# Reading a minibinder's interface with a RimI-like acetylase

The target is a ribosomal protein S18 acetylase RimI-like enzyme from Actinomycetes, possibly a single domain of it: MTDVVDLRPITDDDATLLVVATAGNLSWSGQHFTEADVRTRPEFRHYTRLVGSRGDFGFVALRAGVPVGVGWALFLPADDPGYGFVDGAIPEISLWVRADARGSGVGRMLLRRLQHEAVLKRIPKLSLSVEEGNRAARLYAAEGFVPVVGREDDGVMLWSGEAAVGTPRSR

The starting design is a 68-residue minibinder: METVEELARRLGSEAFAVQSAAMRESPDPEGREALAEALRLIPTDLQEAIRVAQRWYRRLLRREFAER

Predicted starting complex, target first:
Amino acid sequence: MTDVVDLRPITDDDATLLVVATAGNLSWSGQHFTEADVRTRPEFRHYTRLVGSRGDFGFVALRAGVPVGVGWALFLPADDPGYGFVDGAIPEISLWVRADARGSGVGRMLLRRLQHEAVLKRIPKLSLSVEEGNRAARLYAAEGFVPVVGREDDGVMLWSGEAAVGTPRSR
Amino acid sequence: METVEELARRLGSEAFAVQSAAMRESPDPEGREALAEALRLIPTDLQEAIRVAQRWYRRLLRREFAER
Repeated sequence: MTDVVDLRPITDDDATLLVVATAGNLSWSGQHFTEADVRTRPEFRHYTRLVGSRGDFGFVALRAGVPVGVGWALFLPADDPGYGFVDGAIPEISLWVRADARGSGVGRMLLRRLQHEAVLKRIPKLSLSVEEGNRAARLYAAEGFVPVVGREDDGVMLWSGEAAVGTPRSR
Repeated sequence: METVEELARRLGSEAFAVQSAAMRESPDPEGREALAEALRLIPTDLQEAIRVAQRWYRRLLRREFAER
């Protein structure tokens, strides 16, 4: 597909898109999670809202003005973590692409935009959880995510954006 | 040993409250075993206690929502 894909920041108007994306991510292997399940179950609902004061961020991918995917990063707290939680200073990311747009590079574009935003915001690491058998694991590995030792059964992977540890901006 | 109710209250997590209730009420003995393990871990490794509950609960949900 040669259509241009544009990215824009997530806003409060995207709340329903995050519910759809979360249900889709939970249903990656044919499971029947619904939008109602996401809205009513607290263990899913905490993925559906960005809290700007917490530092959360994300982007919508648009093709001809129509949303085709979304990628977002949440600083969920240690006492209410997501499935990919590693540490309170490391946001957990989620990535979703509409089925008819998969295989066209939208997922990679969203992932790279999240990584770029993390660098701009001086966030050195991103985490995620990808369940065994989910083909998205290949994308994450290709883009520099590595399994976390001791968290492999939880599908937890980590990306580090810093070229050298301990090198924030010059002193 | 901290009860499920005490743990959920201390964590302030609706998600953990749901997960731990499901572990206690499950007819599957693995659920009660996971809850017991989570409760043992709380004094020394709260994050691992939470992970034990999440891991078991993800497995329960995959079974419940599989192929409807």

The site mixes aromatic and charged residues, including the target's F33, F44, Y83, R41, E43, E131 and D154. The binder lays helix 4 across this surface, while the start of its helix 2 meets the target's P42, E43 and R45.

All structures and binding outcomes here are computed, and none has been measured. Each mutant is built on, and compared with, the best design so far, called the baseline.

## 1. A15->M

The binder's A15, in helix 2, rests against the target's E43. Is A15->M bad news for binding?

Yes, predicted binding suffers, and the baseline stays. The mutant has no reliable placement on the target. Methionine may be too long for the space.

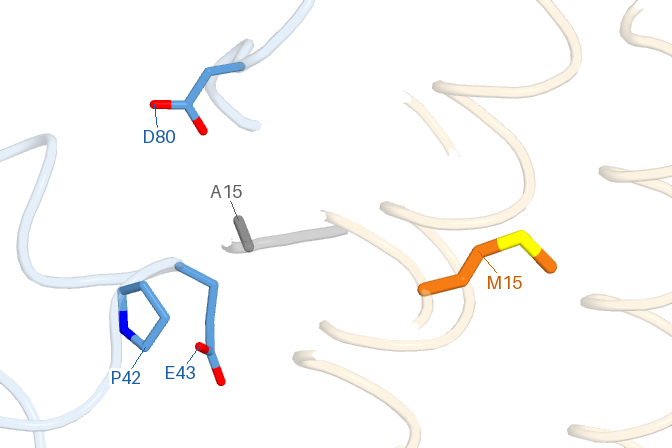
A15->M overlaid on the earlier pose, with the old side chain in gray, the new one in orange, and the target's P42, E43 and D80 in blue. Each close-up shows one of several predicted models, with close polar atoms joined by dashes; a bond that most other predictions lack is treated as absent in the text.

## 2. S13->K/Y57->R

The binder's loop residue S13 hydrogen-bonds to the target's D79 backbone, and Y57 in helix 4 hydrogen-bonds to the target's R41 and E43. Which way does S13->K/Y57->R move binding?

Downward: predicted binding deteriorates, and the pair is dropped. No clear docking emerges. An arginine could repel the target's R41, though either substitution may be responsible.

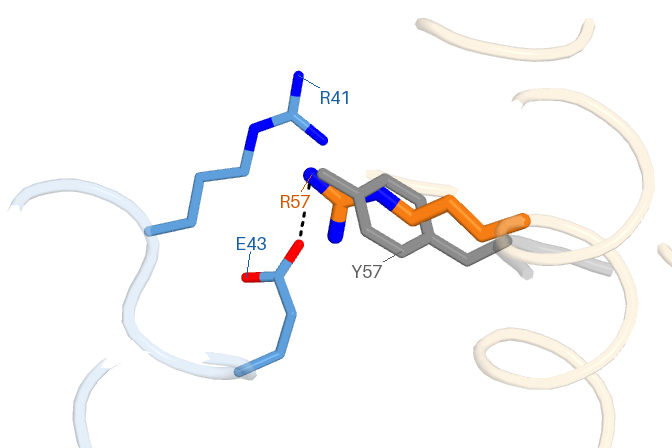
Y57->R beside the target's R41 and E43.

## 3. R51->L/F65->W

In binder helix 4, R51 lies against the target's similarly charged R151. The binder's F65 touches the target's Q31, F33, D37 and R41 and bonds backbone to backbone with its H32. True or false: would R51->L/F65->W favor binding?

False; it is predicted to disfavor binding, so neither is kept. The bound arrangement is uncertain. Any relief of charge repulsion may be outweighed by lost packing or by tryptophan's bulk.

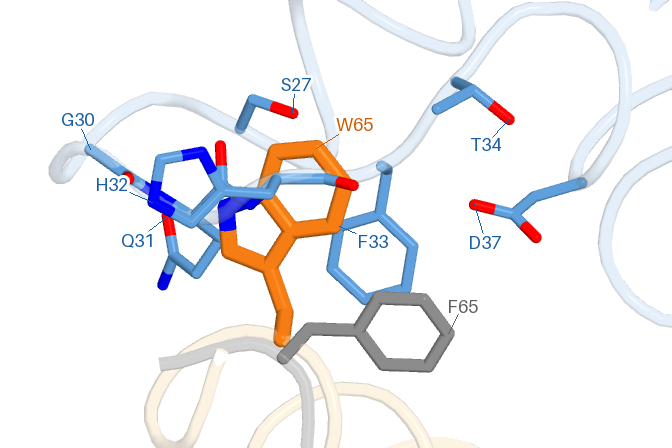
F65->W overlaid on the earlier pose, near target residues including Q31, H32, F33 and D37.

## 4. S20->A

S20, in binder helix 2, makes no lasting contact with the target. Is S20->A harmful or helpful to the complex?

Helpful, by a large predicted margin, and this mutant becomes the baseline. A20 makes no lasting contact either, so contacts do not explain the gain. Alanine favors helices more than serine does and may steady helix 2.

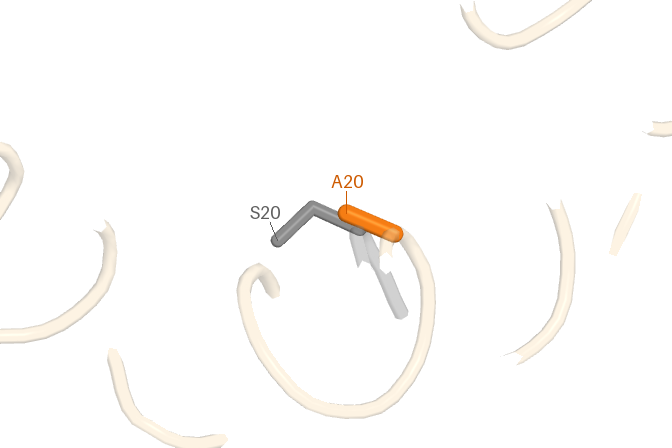
S20->A, with no target residue near enough to draw.

## 5. A15->G

The binder's A15 leans on the target's E43. What is A15->G likely to do to binding?

Likely diminish it, and sharply, in the prediction. Alanine stays. G15 only grazes the target's P42 and E43, and losing the methyl group probably costs both packing and helix stability.

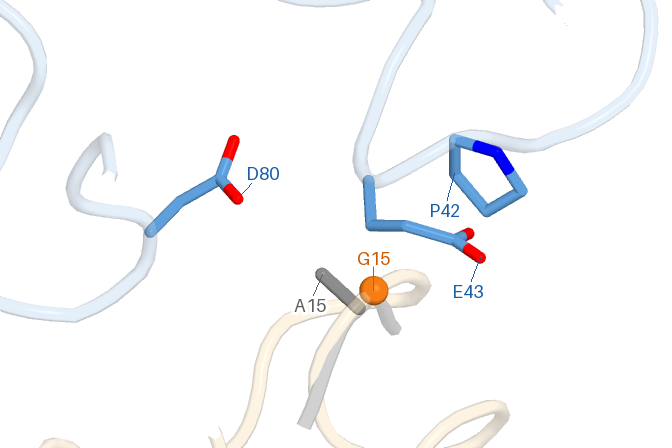
A15->G near the target's P42, E43 and D80.

## 6. F65->G/A66->R

Near the end of binder helix 4, F65 sits against the target's F33, D37 and R41 and bonds to its H32 backbone. The binder's A66 just brushes that histidine. Does F65->G/A66->R spell trouble for binding?

Yes, predicted binding suffers badly, and the baseline holds. The mutant cannot be placed with confidence. Losing the aromatic ring could matter, but this pair cannot separate the two effects.

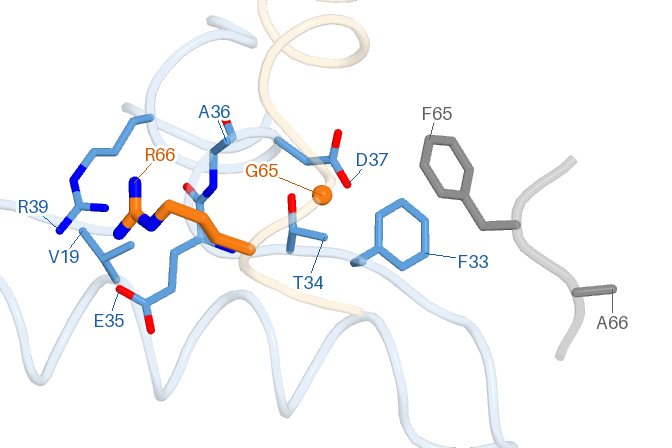
F65->G/A66->R overlaid on the earlier pose, near target residues including F33, T34 and D37.

## 7. D28->E/L39->E

The binder's D28 lies in a loop and its L39 in helix 3, neither in steady contact with the target. In which direction does D28->E/L39->E shift binding?

Upward: predicted binding improves, and both substitutions join the baseline. Neither glutamate engages the target. Elsewhere, the binder's L11 now meets the target's D79 and the binder's F65 meets the target's Q31, while the binder's S13 loses its bond to the D79 backbone. A subtle repositioning is plausible, though it cannot be assigned to either substitution.

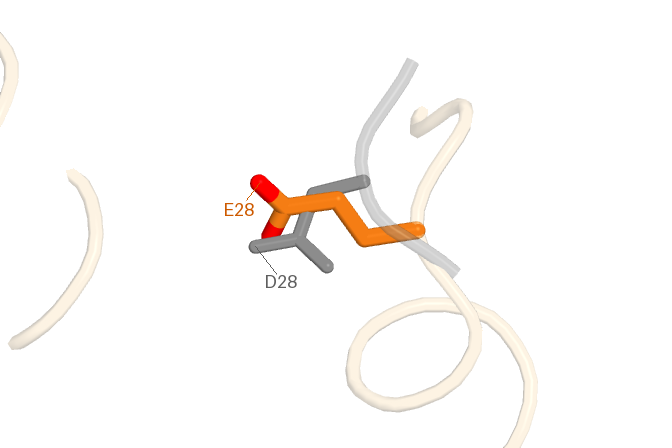
D28->E, with no target residue within drawing range.

## 8. L11->M/R58->S

L11, in binder helix 1, touches the target's D79. R58, in helix 4, lies against the target's Y83, forms a salt bridge with its E131, and hydrogen-bonds to its S129 and D154 backbone. Is it true that L11->M/R58->S would favor binding?

No, it is predicted to disfavor binding strongly and is set aside. No dependable bound structure results. Serine lacks arginine's reach and charge, a likely cause, although M11 may contribute.

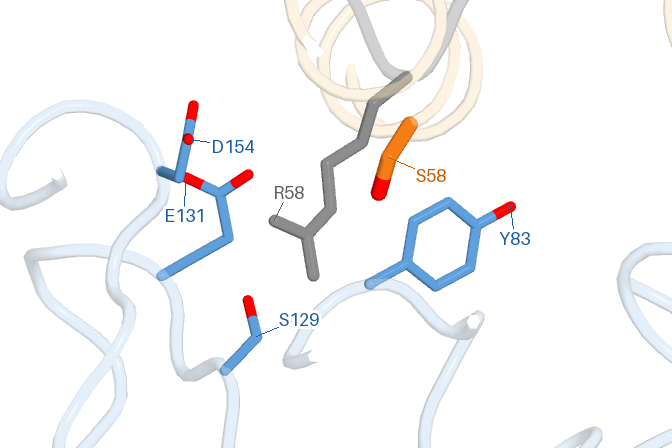
R58->S among the target's Y83, S129, E131 and D154.

## 9. D45->E/F65->G

The binder's loop residue D45 has no stable target contact, while its F65 nestles among the target's Q31, F33, D37 and R41. Does D45->E/F65->G help or harm the complex?

It does great harm in the prediction, so the baseline is unchanged. G65 keeps the backbone bond to the target's H32 but loses the ring's packing, and the binder's R68 comes near the target's like-charged R41. These changes might hurt, as might an indirect effect of E45, which still makes no stable contact.

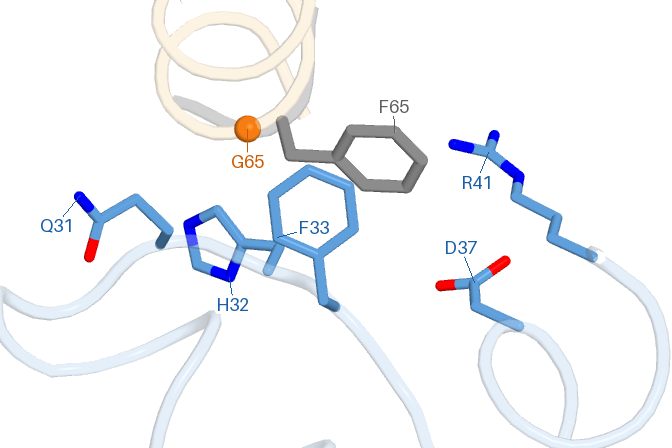
F65->G beside the target's Q31, H32, F33, D37 and R41.

## 10. D45->P/R55->F

The binder's D45 has no steady partner on the target, whereas R55 in helix 4 forms a salt bridge with the target's D154. What should we expect from D45->P/R55->F?

Much weaker predicted binding, and neither is carried forward. The binder's position is unresolved. Phenylalanine cannot form the salt bridge, and proline may distort the loop before helix 4.

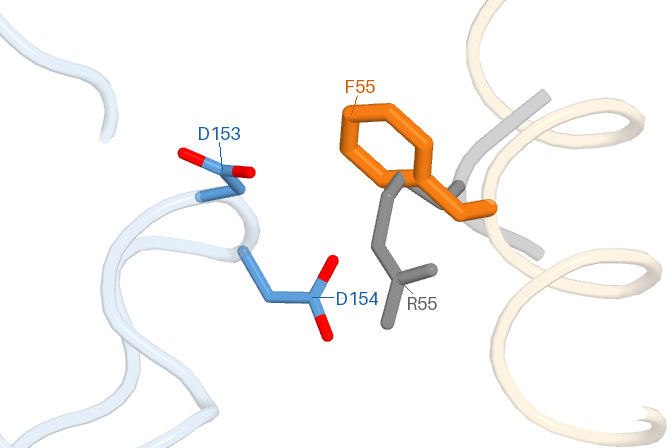
R55->F next to the target's D153 and D154.

## 11. Y57->W/F65->Q

The binder's Y57 hydrogen-bonds to the target's R41 and E43, and its F65 covers the patch around the target's F33. Is Y57->W/F65->Q bad news?

Yes, predicted binding falls steeply, and the baseline stands. No convincing complex forms in the model. Tryptophan lacks tyrosine's hydroxyl and glutamine is polar, so either could disrupt this region.

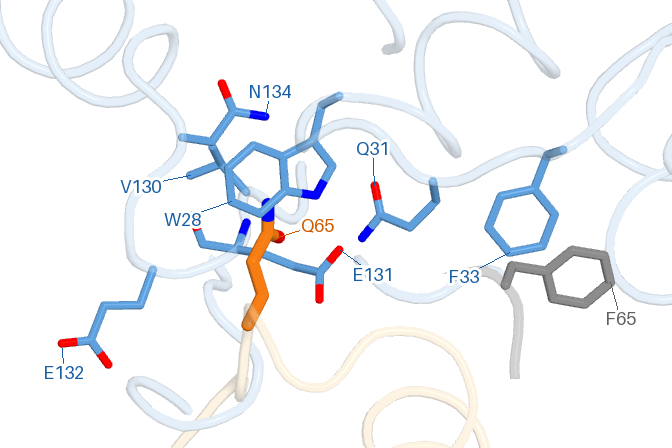
F65->Q overlaid on the earlier pose, near target residues including W28, Q31, F33 and E131.

## 12. L11->M/R58->E

The binder's L11 contacts the target's D79, and its R58 reaches the target's Y83, S129, E131 and D154. Which way does binding go with L11->M/R58->E?

Far downward in the prediction, and the pair is discarded. The docking is unreliable, but glutamate would probably be repelled by the target's E131 and D154. Both R58 mutants also carry L11->M, so the effect of losing arginine is not isolated.

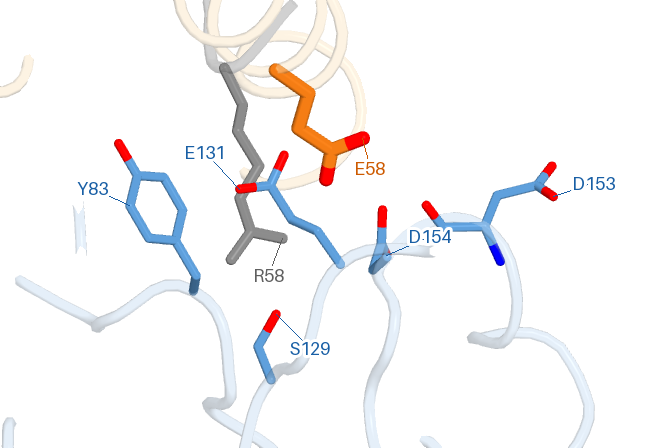
R58->E overlaid on the earlier pose, with the target's Y83, S129, E131, D153 and D154.

## 13. A66->R

A66, in binder helix 4, only skims the target's H32. True or false: would A66->R alone favor binding?

False; predicted binding is about the same, and alanine is retained. R66 merely brushes the target's S29 and Q31, suggesting a peripheral position with little to grip.

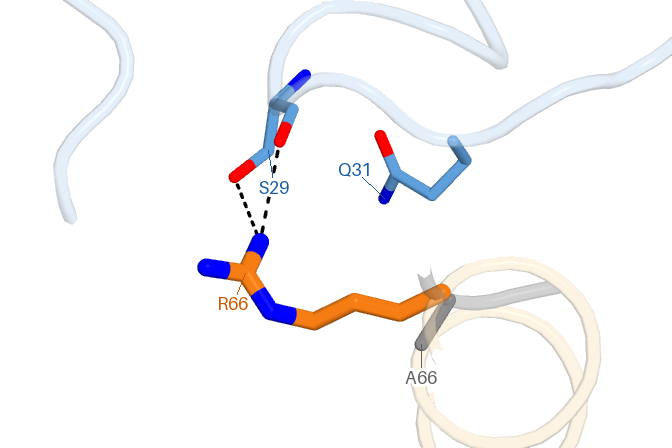
A66->R near the target's S29 and Q31.

## 14. V4->A/F65->G

V4, in binder helix 1, has no persistent target contact. The binder's F65 presses against the target's Q31, F33, D37 and R41. Is V4->A/F65->G harmful or helpful?

Helpful: computed binding improves, and this is the new baseline. A4 remains out of steady contact. G65 keeps its backbone bond to the target's H32 and gains further hydrogen bonding to it. The binder's Q54 picks up the target's G82 backbone, and the binder's R68 approaches the target's R41.

Mutant 9 shares the missing ring and the close arginines, yet fares far worse from the same baseline. The partner substitution therefore seems decisive, for reasons the contacts leave unclear.

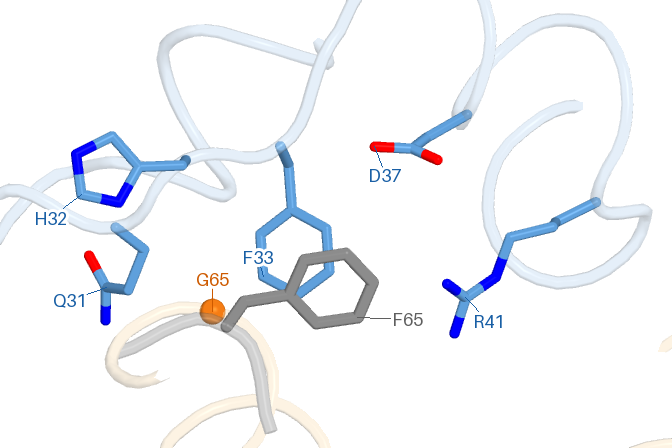
F65->G with the target's Q31, H32, F33, D37 and R41.

## 15. S13->P/A66->R

The binder's S13 now hydrogen-bonds to the target's D80, and its A66 lightly touches the target's Q31. What is S13->P/A66->R likely to do?

Likely weaken binding greatly, according to the prediction, so the baseline remains. P13 only grazes the target's D79, and R66 skims the target's S29, Q31 and H32. New packing of the binder's Q47 and I50 against the target's A78 and D79 does not compensate. Since A66->R is neutral on the previous baseline, suspicion falls on proline, which removes a hydroxyl and constrains the loop.

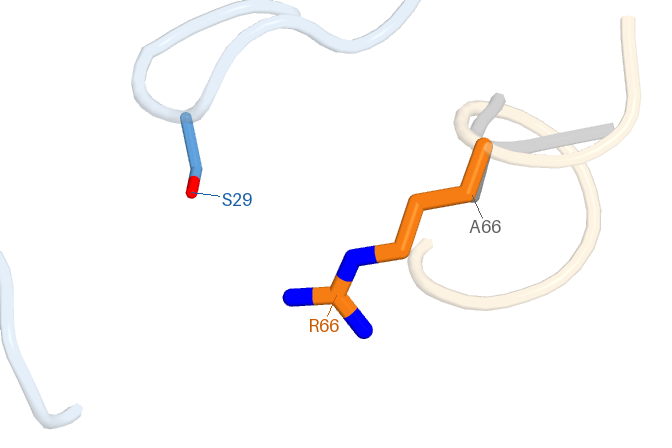
A66->R beside the target's S29.

## 16. A15->G

In the current baseline, the binder's A15 still rests on the target's E43. Is A15->G bad news in this setting?

Yes, predicted binding suffers, and alanine is kept. G15 scarcely reaches the target's P42 and E43, and the binder's S13 loses its bond to the target's D80. With methionine also unfavorable, the position seems to suit a small side chain.

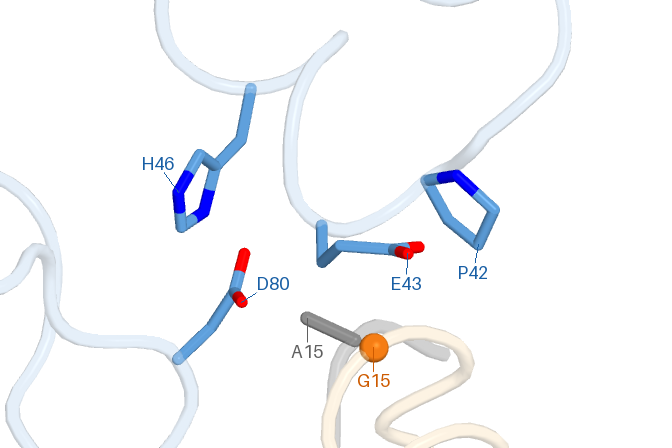
A15->G near the target's P42, E43, H46 and D80.

## 17. L7->A/G65->L

L7, in binder helix 1, has no regular target contact, while G65 in helix 4 bonds through its backbone to the target's H32. Where does L7->A/G65->L take binding?

Downward: predicted binding deteriorates, and the pair is not adopted. L65 packs against the target's Q31 and F33 but loses the H32 bonds. The binder's R62 gains a bond to the target's L26 backbone, while the binder's V18 loses touch with the target's E43. The lost bonds may outweigh the new packing, or A7, still off the interface, may loosen the fold.

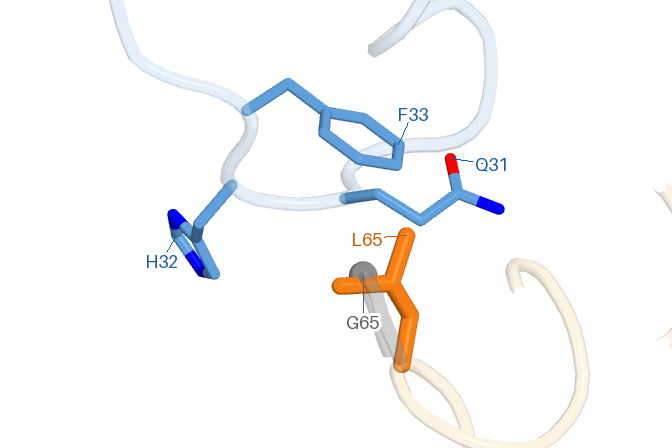
G65->L against the target's Q31, H32 and F33.

## What this target wants

The best design is mutant 14, which carries V4->A/S20->A/D28->E/L39->E/F65->G and is predicted to bind far better than the start, with a confidently modelled interface.

Its sequence is: METAEELARRLGSEAFAVQAAAMRESPEPEGREALAEAERLIPTDLQEAIRVAQRWYRRLLRREGAER

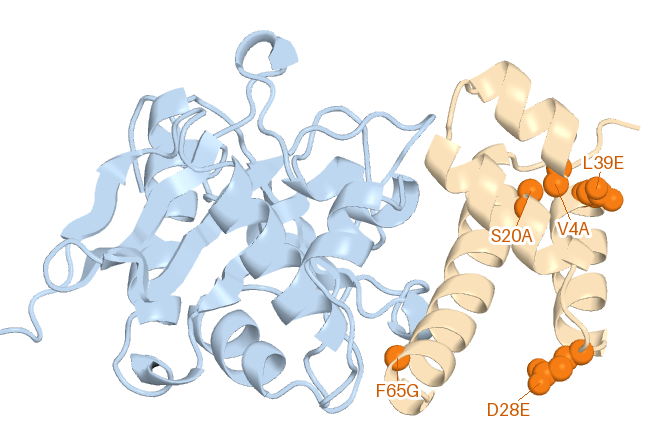
The whole final complex, with the target in pale blue, the binder in pale orange, and side chains that differ from the start as orange spheres.

The predictions favor a helix 4 that offers positive charge to the target's acidic patch, with the binder's R55, R58 and R62 facing the target's D154 and E131. They also favor tyrosine at 57 for the target's R41 and E43, leucine at 61 for its F33 and F44, and glutamines at 47 and 54 for its loop backbone at A78, P81 and G82. These preferences rest on modelled contacts and, at 55, 57 and 58, on paired substitutions.

On the binder's other contact patch, the models favor a hydrogen-bonding serine at 13, glutamate at 14 for the target's R45, and alanine at 15, where larger and smaller residues both lose ground. Position 65 can hold phenylalanine or, in some backgrounds, glycine, and every baseline keeps its backbone bond to the target's H32.

The predictions argue against stripping charge from binder positions 55 and 58, replacing Y57, or placing proline in the loops at 13 and 45, though each comes paired with another change. Every predicted gain includes a substitution with no steady target contact, which favors preserving the central contacts while exploring the scaffold that holds them.